# Minibinder mutations against the Clp R domain of ClpB

A tyrosine near the start of the target chain marks this site, among aliphatic side chains and charged neighbours. The target is the Clp R domain of the chaperone ClpB from Meiothermus ruber.

Target sequence: LERYTEQARQAIAQSQVLARESAHSKIDLPHLAAVMLRDAAGLPAKIVQKAGQNPQNIYQAAQSELGRLPKVSGTEGGQYLSSRLASALGRAEKLADELKDRFVALDTLLLALAETGYGGLQASAVRQALQEIRGGRTVNSEHAE

Starting 67-residue minibinder: SERERLEARLADLQRQLNAALRAHGISPEDFAAQFTKPKPGVKVTARQFYLKMEIKMVKRKLAALDQ

Backbone model:
Amino acid sequence: LERYTEQARQAIAQSQVLARESAHSKIDLPHLAAVMLRDAAGLPAKIVQKAGQNPQNIYQAAQSELGRLPKVSGTEGGQYLSSRLASALGRAEKLADELKDRFVALDTLLLALAETGYGGLQASAVRQALQEIRGGRTVNSEHAE
Amino acid sequence: SERERLEARLADLQRQLNAALRAHGISPEDFAAQFTKPKPGVKVTARQFYLKMEIKMVKRKLAALDQ
């Protein structure tokens, strides 16, 4: 079963690009957070704002963490998903099932990130904001977003 | 036919995933577990994850042809 919308797949792909360009061997929660929240007009940022939090503060926390990660030289070692990122992606798939979505959408990736507590995101507020923005609609196409 | 093309693509993707898992000494079971309850010392590469996603996409396209 195909599980991710194009926008959600793009966010994951851009997290790997960011890790590669930053010379990081692991793709981790700060990479995903930075990619999802760098666009202040994007849906993830709007959800965080509707949840009563400041998406720029969370973006800055992610950037600060990225700046502290060790850089690796050469091409050996490849890119790995951190355990907490892999677990968050698995959680996002379960959340999609709970929402009756056929696909894991970008807003569901954000909710999974919030459930880890990353950046002080408050999962209950993010879930409420997501549901208010959706108005009860479900994600039934990979292009739904 | 589109079905034959998708079936060939799926077989190729599955072969690539199996090879990528073997290259890192990861069983299919340990790979799947990383997305729910990760085991210490098991690492998932970005390529393995992308192959997982692509396989799911092709399977969905094949299922749509059966409707």
């Amino acid at each position: 079963l195909e599980r991710y919308t194009e926008q959600a797949r793009q966010a994951i792909a851009q997290s790997q690009v960011l890790a590669r360009e930053s010379a990081h061997s692991k793709i981790d929660l700060p990479h995903l957070a930075a990619v999802m929240l760098r666009d202040a007009a994007g849906l993830p940022a709007k959800i965080v704002q509707k949840a009563g939090q400041n998406p720029q503060n969370i973006y800055q926390a992610a950037q600060s963490e990225l700046g502290r990660l060790p850089k690796v030289s050469g091409t050996e070692g490849g890119q790995y998903l951190s355990s907490r990122l892999a677990s968050a992606l698995g959680r996002a798939e379960k959340l999609a099932d709970e929402l009756k979505d056929r696909f894991v959408a970008l807003d569901t990736l954000l909710l999974a990130l919030a459930e880890t507590g990353y950046g002080g995101l408050q999962a209950s507020a993010v879930r409420q904001a997501l549901q208010e923005i959706r108005g009860g609609r479900t994600v039934n196409s990979e292009h739904a977003e | 036919s589109e079905r034959e093309r998708l079936e060939a693509r799926l077989a190729d993707l599955q072969r690539q995933l199996n090879a990528a898992l073997r290259a890192h000494g990861i069983s299919p079971e340990d790979f799947a577990a990383q997305f729910t309850k990760p085991k210490p010392g098991v690492k998932v590469t970005a390529r393995q994850f992308y192959l997982k996603m692509e396989i799911k996409m092709v399977k969905r396209k094949l299922a749509a042809l059966d409707q």

All structures and binding outcomes here are computed predictions, not measurements. Each round mutates the template, meaning the best design so far, and is compared with it. Residues belong to the binder unless marked as the target's.

## Round 1: R60N

Problem: If the binder carried R60N, would predicted binding get stronger?

Solution: No, it is expected to stay about the same, so the template stands. In helix 3, Asn60 gives up arginine's contacts with target Leu1 and Glu2 but removes a positive charge near target Arg102. These effects may cancel.

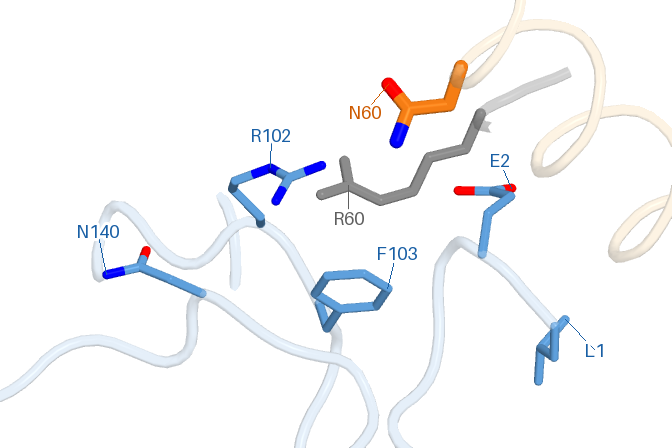
R60N, with the old side chain gray, the new one orange, and target residues including Leu1, Glu2 and Arg102 blue. The close-ups each come from a single predicted structure, whose polar contacts are dashed; a bond that most other predictions lack is treated as absent in the text.

## Round 2: F35M

Problem: What happens to binding with F35M?

Solution: Predicted binding gets far weaker, and Phe35 stays. Its ring in helix 2 rests against target Ala86, whereas the methionine variant cannot be placed reliably. A flexible chain may be a poor substitute for a rigid, flat ring.

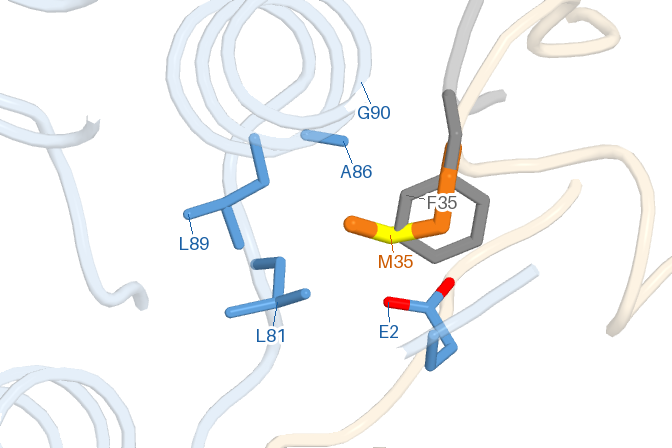
F35M beside target Leu81, Ala86, Leu89 and Gly90.

## Round 3: M57G

Problem: Would M57G hurt the binder's modelled grip?

Solution: No, the predicted grip improves, and M57G enters the template. Met57 in helix 3 lies against target Glu2 and Arg9, while glycine only grazes target Glu2 and Arg3. Removing bulk may let the helix settle beside the target's N-terminal loop.

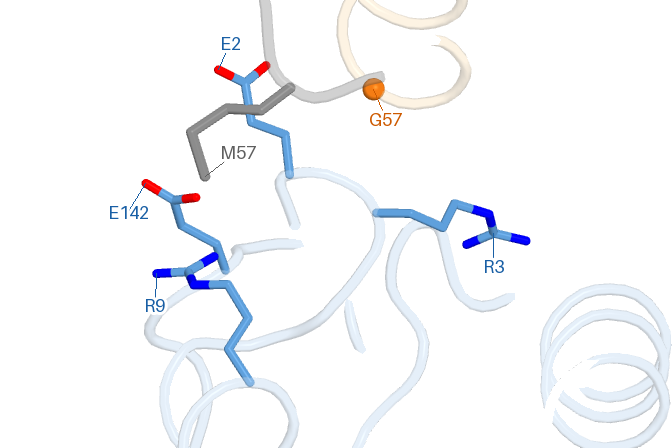
M57G beside target Glu2, Arg3 and Arg9.

## Round 4: M53F and R60Y

Problem: Is M53F with R60Y predicted to be affinity-enhancing, affinity-reducing or neutral?

Solution: Strongly affinity-reducing in the prediction; neither is kept. In helix 3, Phe53 retains methionine's contact with target Tyr4 but trades target Arg3 for Leu1 and Arg9. Tyr60 loses arginine's hydrogen bond to the target Arg102 backbone. Phe49 also leaves target Tyr4, suggesting crowding by one or both new rings.

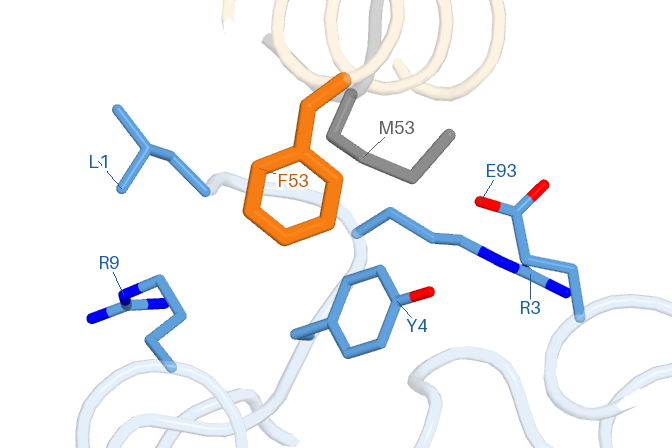
M53F beside target Leu1, Arg3, Tyr4 and Arg9.

## Round 5: R60E

Problem: If the binder carried R60E, would it be expected to bind more tightly?

Solution: No, predicted binding is about level, and Arg60 remains. Glutamate replaces repulsion from target Arg3 with a salt bridge, perhaps offset by losing the packing and backbone hydrogen bond at target Arg102.

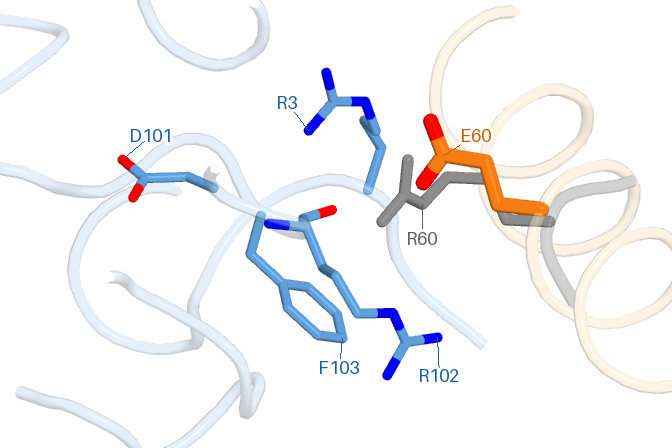
R60E beside target Arg3, Asp101 and Arg102.

## Round 6: Q34E and A46I

Problem: What happens if we go with Q34E and A46I?

Solution: Predicted binding improves, and both join the template. In helix 2, Glu34 hydrogen-bonds to target Ser83, which glutamine only brushes. In helix 3, Ile46 keeps alanine's backbone hydrogen bond to target Gln79 and adds packing against target Gln16, Ile27 and Gln79. Either the polar bond or the fuller fit could be responsible.

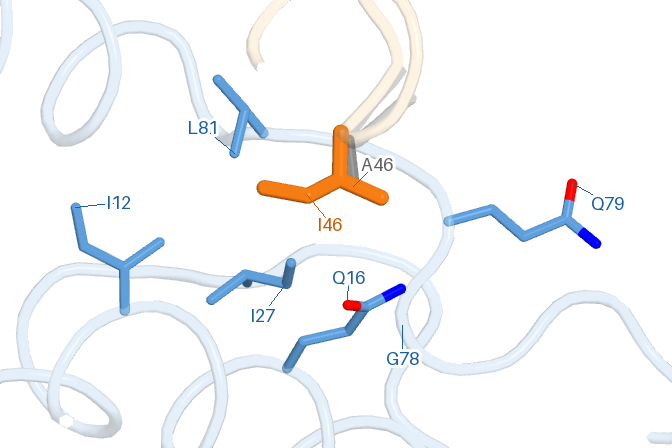
A46I beside target Gln16, Ile27 and Gln79.

## Round 7: V42L and R60Q

Problem: Would V42L with R60Q loosen the modelled grip?

Solution: No, binding is predicted to hold steady; the template is unchanged. Leu42, in a loop, loses valine's faint touch on target Ser83. Gln60 sheds both repulsion and close packing at target Arg3, plausibly an even trade.

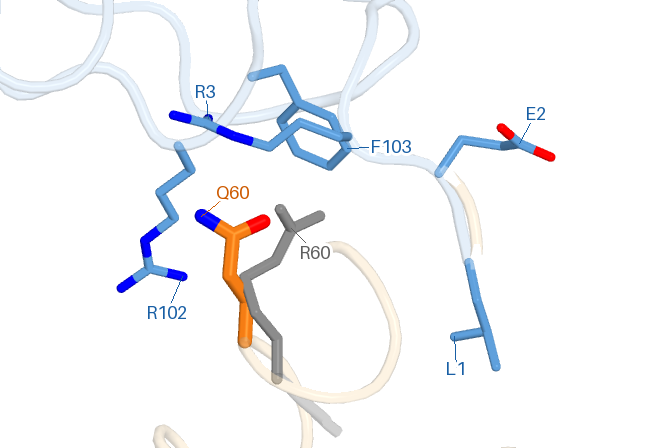
R60Q beside target Arg3 and Arg102.

## Round 8: F35S and P38T

Problem: Does F35S with P38T enhance predicted affinity, reduce it or leave it alone?

Solution: It greatly reduces predicted affinity, so both are dropped. Ser35 loses the ring's contacts with target Leu81 and Ala86, loop residue Thr38 loses proline's contact with target Ser83, and the binder shifts position. Lost nonpolar packing is a likely cause, consistent with F35M.

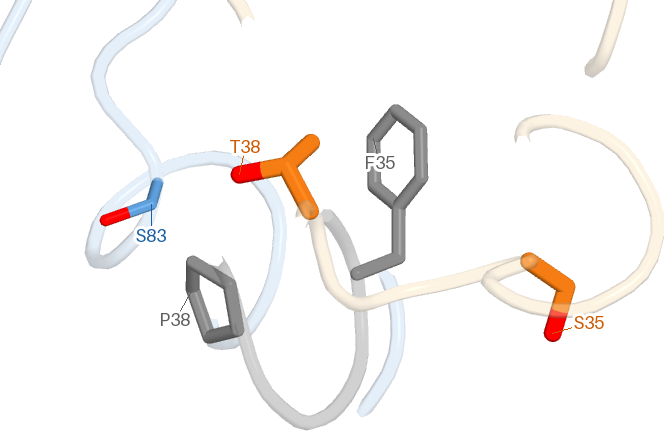
F35S and P38T near target Ser83, with the old binder laid onto the new pose.

## Round 9: M53A and K56R

Problem: If the binder carried M53A and K56R, would modelled binding strengthen?

Solution: No, it is predicted to be similar, and neither is adopted. Ala53 keeps target Tyr4, exchanging target Arg3 and Glu93 for Leu1. In helix 3, Arg56 preserves lysine's salt bridge to target Glu93 and also reaches target Asp97, though repulsion from target Arg3 may offset that.

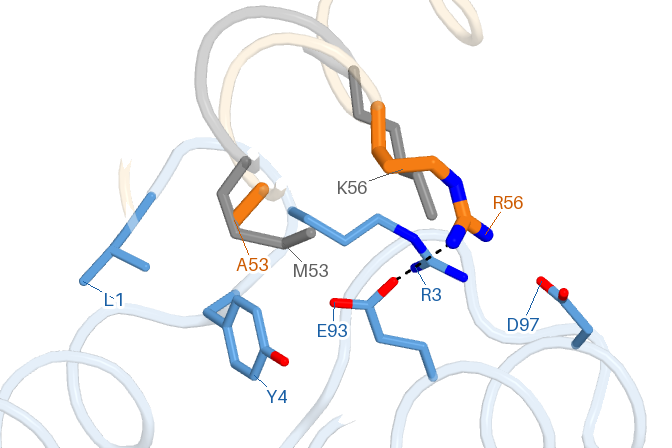
M53A and K56R beside target Arg3, Tyr4, Glu93 and Asp97.

## Round 10: I46L and G57A

Problem: What becomes of binding with I46L and G57A?

Solution: It is predicted to weaken sharply, so the template stands. Leu46 keeps the backbone bond but shifts packing from target Gln79 to Leu81, and Ala57 loses glycine's light touch on target Leu1. Phe35 and Phe49 lose target Leu81 and Ile12, respectively. Leucine's different branching may disturb those rings, though its effect is not isolated.

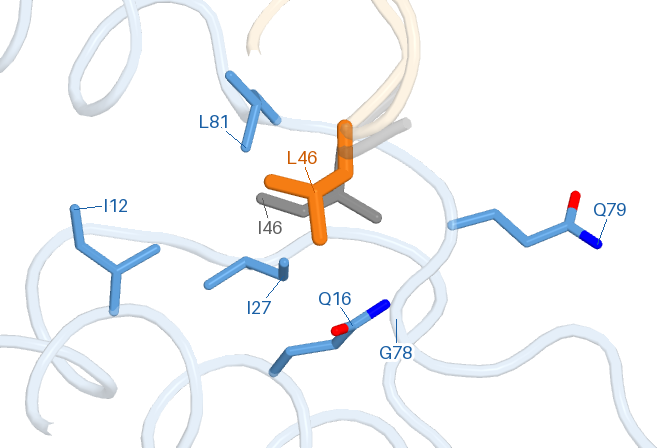
I46L beside target Gln16, Ile27, Gln79 and Leu81.

## Round 11: F49P

Problem: Would F49P hurt the predicted hold on the target?

Solution: Yes, modelled binding weakens severely, and Phe49 stays. Its ring nestles among target Tyr4, Ile12, Leu81 and Leu89; with proline, no dependable binding arrangement emerges. Proline probably both empties this hydrophobic pocket and distorts helix 3.

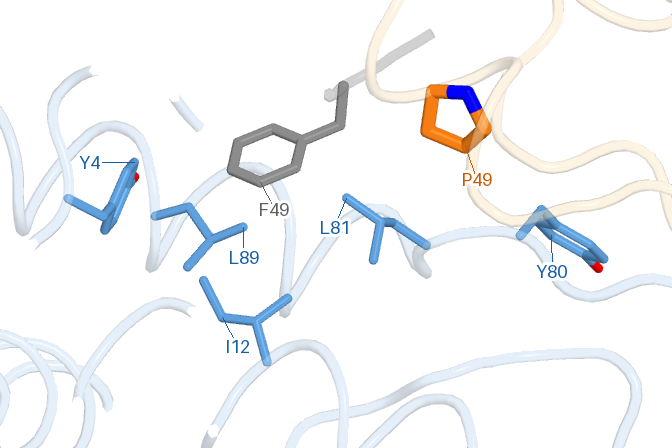
F49P among target Tyr4, Ile12, Leu81 and Leu89.

## Round 12: K52R

Problem: Should K52R be classed as enhancing, reducing or neutral for predicted affinity?

Solution: Affinity-enhancing as computed, and it enters the template. Both side chains form a salt bridge from helix 3 to target Glu93, so that contact alone does not explain the gain. Arginine's broader charged group may seat the binder better, as Glu34 and Arg60 gain hydrogen bonds to the backbones of target Ser87 and Arg102, respectively.

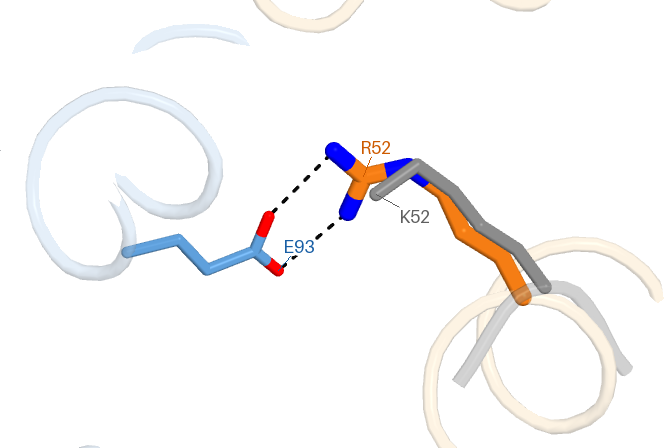
K52R beside target Glu93.

## Round 13: G57A and R60K

Problem: If the binder carried G57A and R60K, would predicted binding tighten?

Solution: No, it is expected to stay much the same; neither is kept. Ala57 sits more firmly than glycine against target Leu1, Glu2 and Arg3. That may balance Lys60 losing arginine's salt bridge to target Asp97 and hydrogen bonds to the target backbone at Asp101 and Arg102.

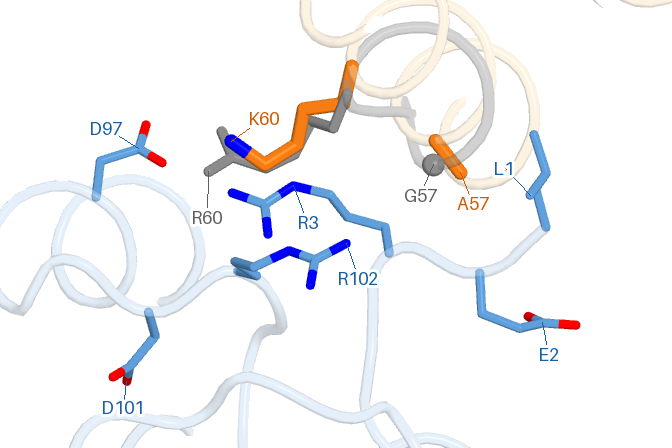
G57A and R60K beside target Leu1, Arg3, Asp97 and Arg102.

## Round 14: G57K and R60Y

Problem: What happens to binding with G57K and R60Y?

Solution: Predicted binding gets weaker, and both are discarded. Lys57 finds no lasting partner where glycine skims the target's N-terminus. Tyr60 leans on target Arg102 but lacks arginine's salt bridge and hydrogen bonds. Lys56 also loses packing, so added bulk may unsettle this stretch of helix.

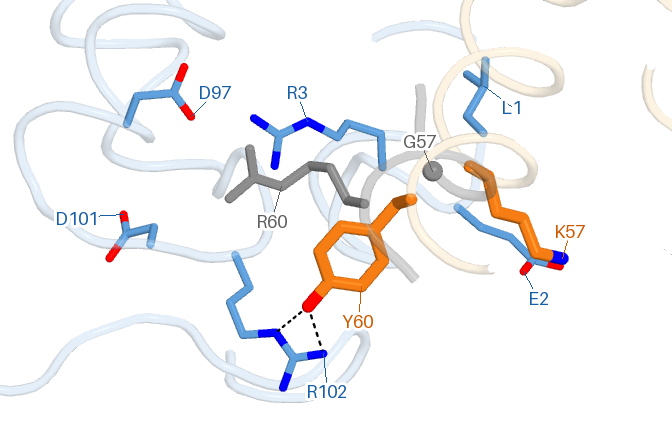
G57K and R60Y beside target Glu2, Arg3, Asp97 and Arg102.

## Round 15: I46A and M53D

Problem: Would I46A with M53D hurt the modelled grip?

Solution: No, predicted binding holds steady, and the template stands. Ala46 loses isoleucine's packing but keeps the backbone bond to target Gln79. Asp53 trades methionine's contact with target Tyr4 for hydrogen bonds to the target backbone at Glu2 and Arg3, possibly compensating.

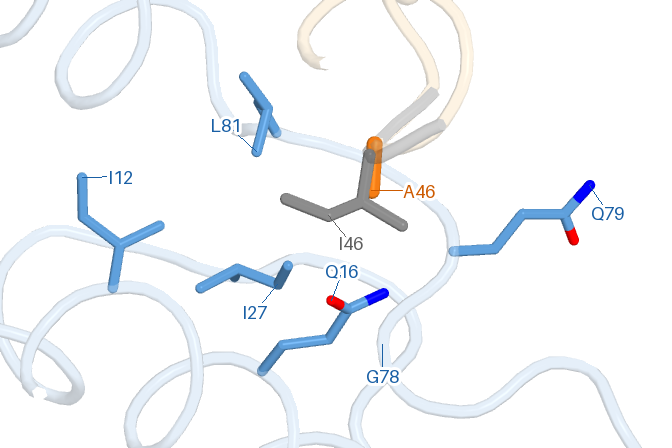
I46A beside target Gln16, Ile27 and Gln79.

## Round 16: M53H and R60K

Problem: Is M53H with R60K expected to be affinity-enhancing, affinity-reducing or neutral?

Solution: Affinity-reducing as modelled; neither is retained. His53 keeps target Tyr4 and adds hydrogen bonds to the target's N-terminal backbone, while Lys60 loses arginine's polar links. Ile46 and Phe49 lose packing against target Gln79 and Ile12, respectively, suggesting that the new contacts come at the core's expense.

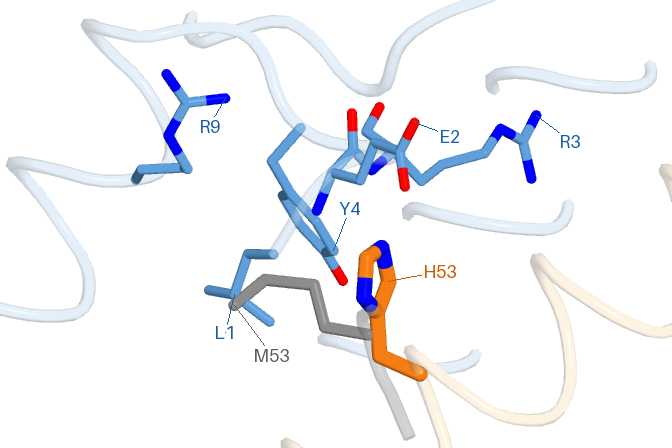
M53H beside target Leu1, Glu2, Arg3 and Tyr4.

## Round 17: I46G and R60K

Problem: If the binder carried I46G and R60K, would computed binding get stronger?

Solution: No, it is predicted to be far weaker, and both are rejected. Gly46 loses isoleucine's packing and the backbone bond to target Gln79. Lys60 still pairs with target Asp97 but forfeits arginine's hydrogen bonds. Since round 13 tolerates lysine, glycine's flexibility and missing side chain are the likelier cause.

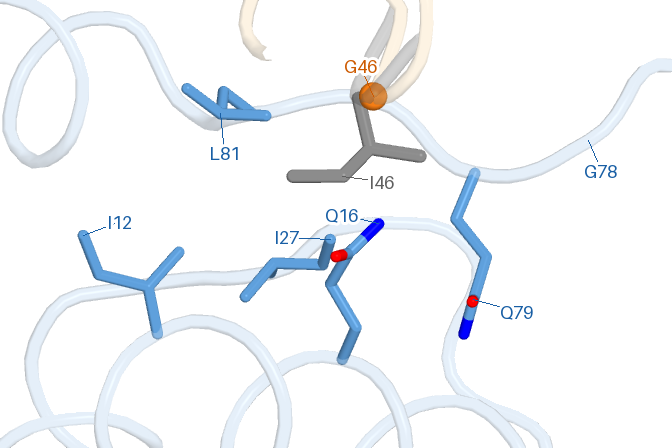
I46G beside target Gln16, Ile27, Gln79 and Leu81.

## Round 18: A20S and M53A

Problem: What happens if we go with A20S and M53A?

Solution: Predicted binding improves, and both are kept. Position 20 in helix 1 makes no lasting target contact either way, and Ala53 meets target Tyr4 as methionine does. Glu34 and Phe35 regain packing against target Ser83 and Leu81, respectively, while Tyr50 loses its hydrogen bond to target Gln16. The binder may sit better, but neither mutation can be credited alone.

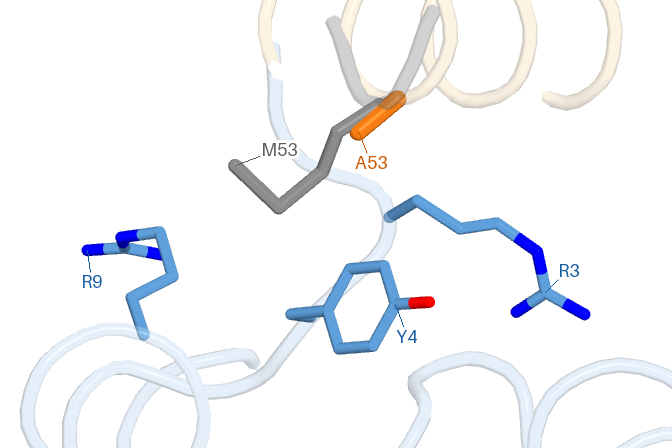
M53A beside target Arg3, Tyr4 and Arg9.

## What this target wants

The best design carries A20S, Q34E, A46I, K52R, M53A and M57G, and is predicted to bind far better than the start, with a confidently modelled interface.

Final sequence: SERERLEARLADLQRQLNASLRAHGISPEDFAAEFTKPKPGVKVTIRQFYLRAEIKGVKRKLAALDQ

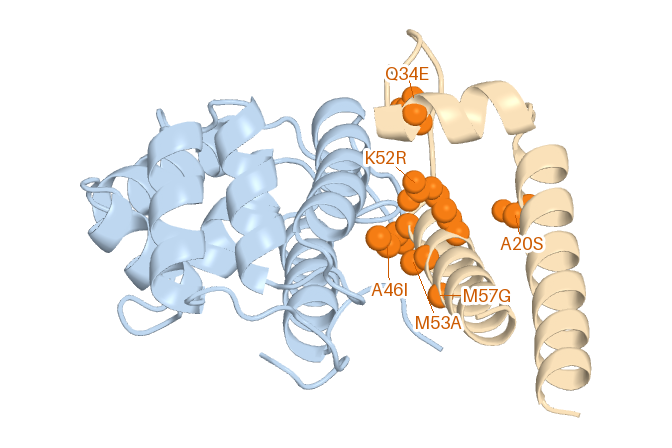
The final complex, target pale blue and binder pale orange, with side chains that differ from the start as orange spheres.

The predictions favor aromatic anchors: Phe49 among target Tyr4, Ile12, Leu81 and Leu89, and Phe35 against target Leu81 and Ala86. Backbone hydrogen bonds from Val44 and Ile46 secure the target loop at Leu81 and Gln79. Around this core, the favored design has Glu34 and Pro38 at target Ser83, and positive Arg52 and Lys56 facing target Glu93.

Beside the target's N-terminus, the predictions lean toward small residues, Ala53 and Gly57, while position 60 accepts several polar side chains. They argue against replacing either phenylalanine. On the weaker evidence of paired mutations, they also disfavor leucine or glycine at 46, rings at 53 or 60, and lysine at 57.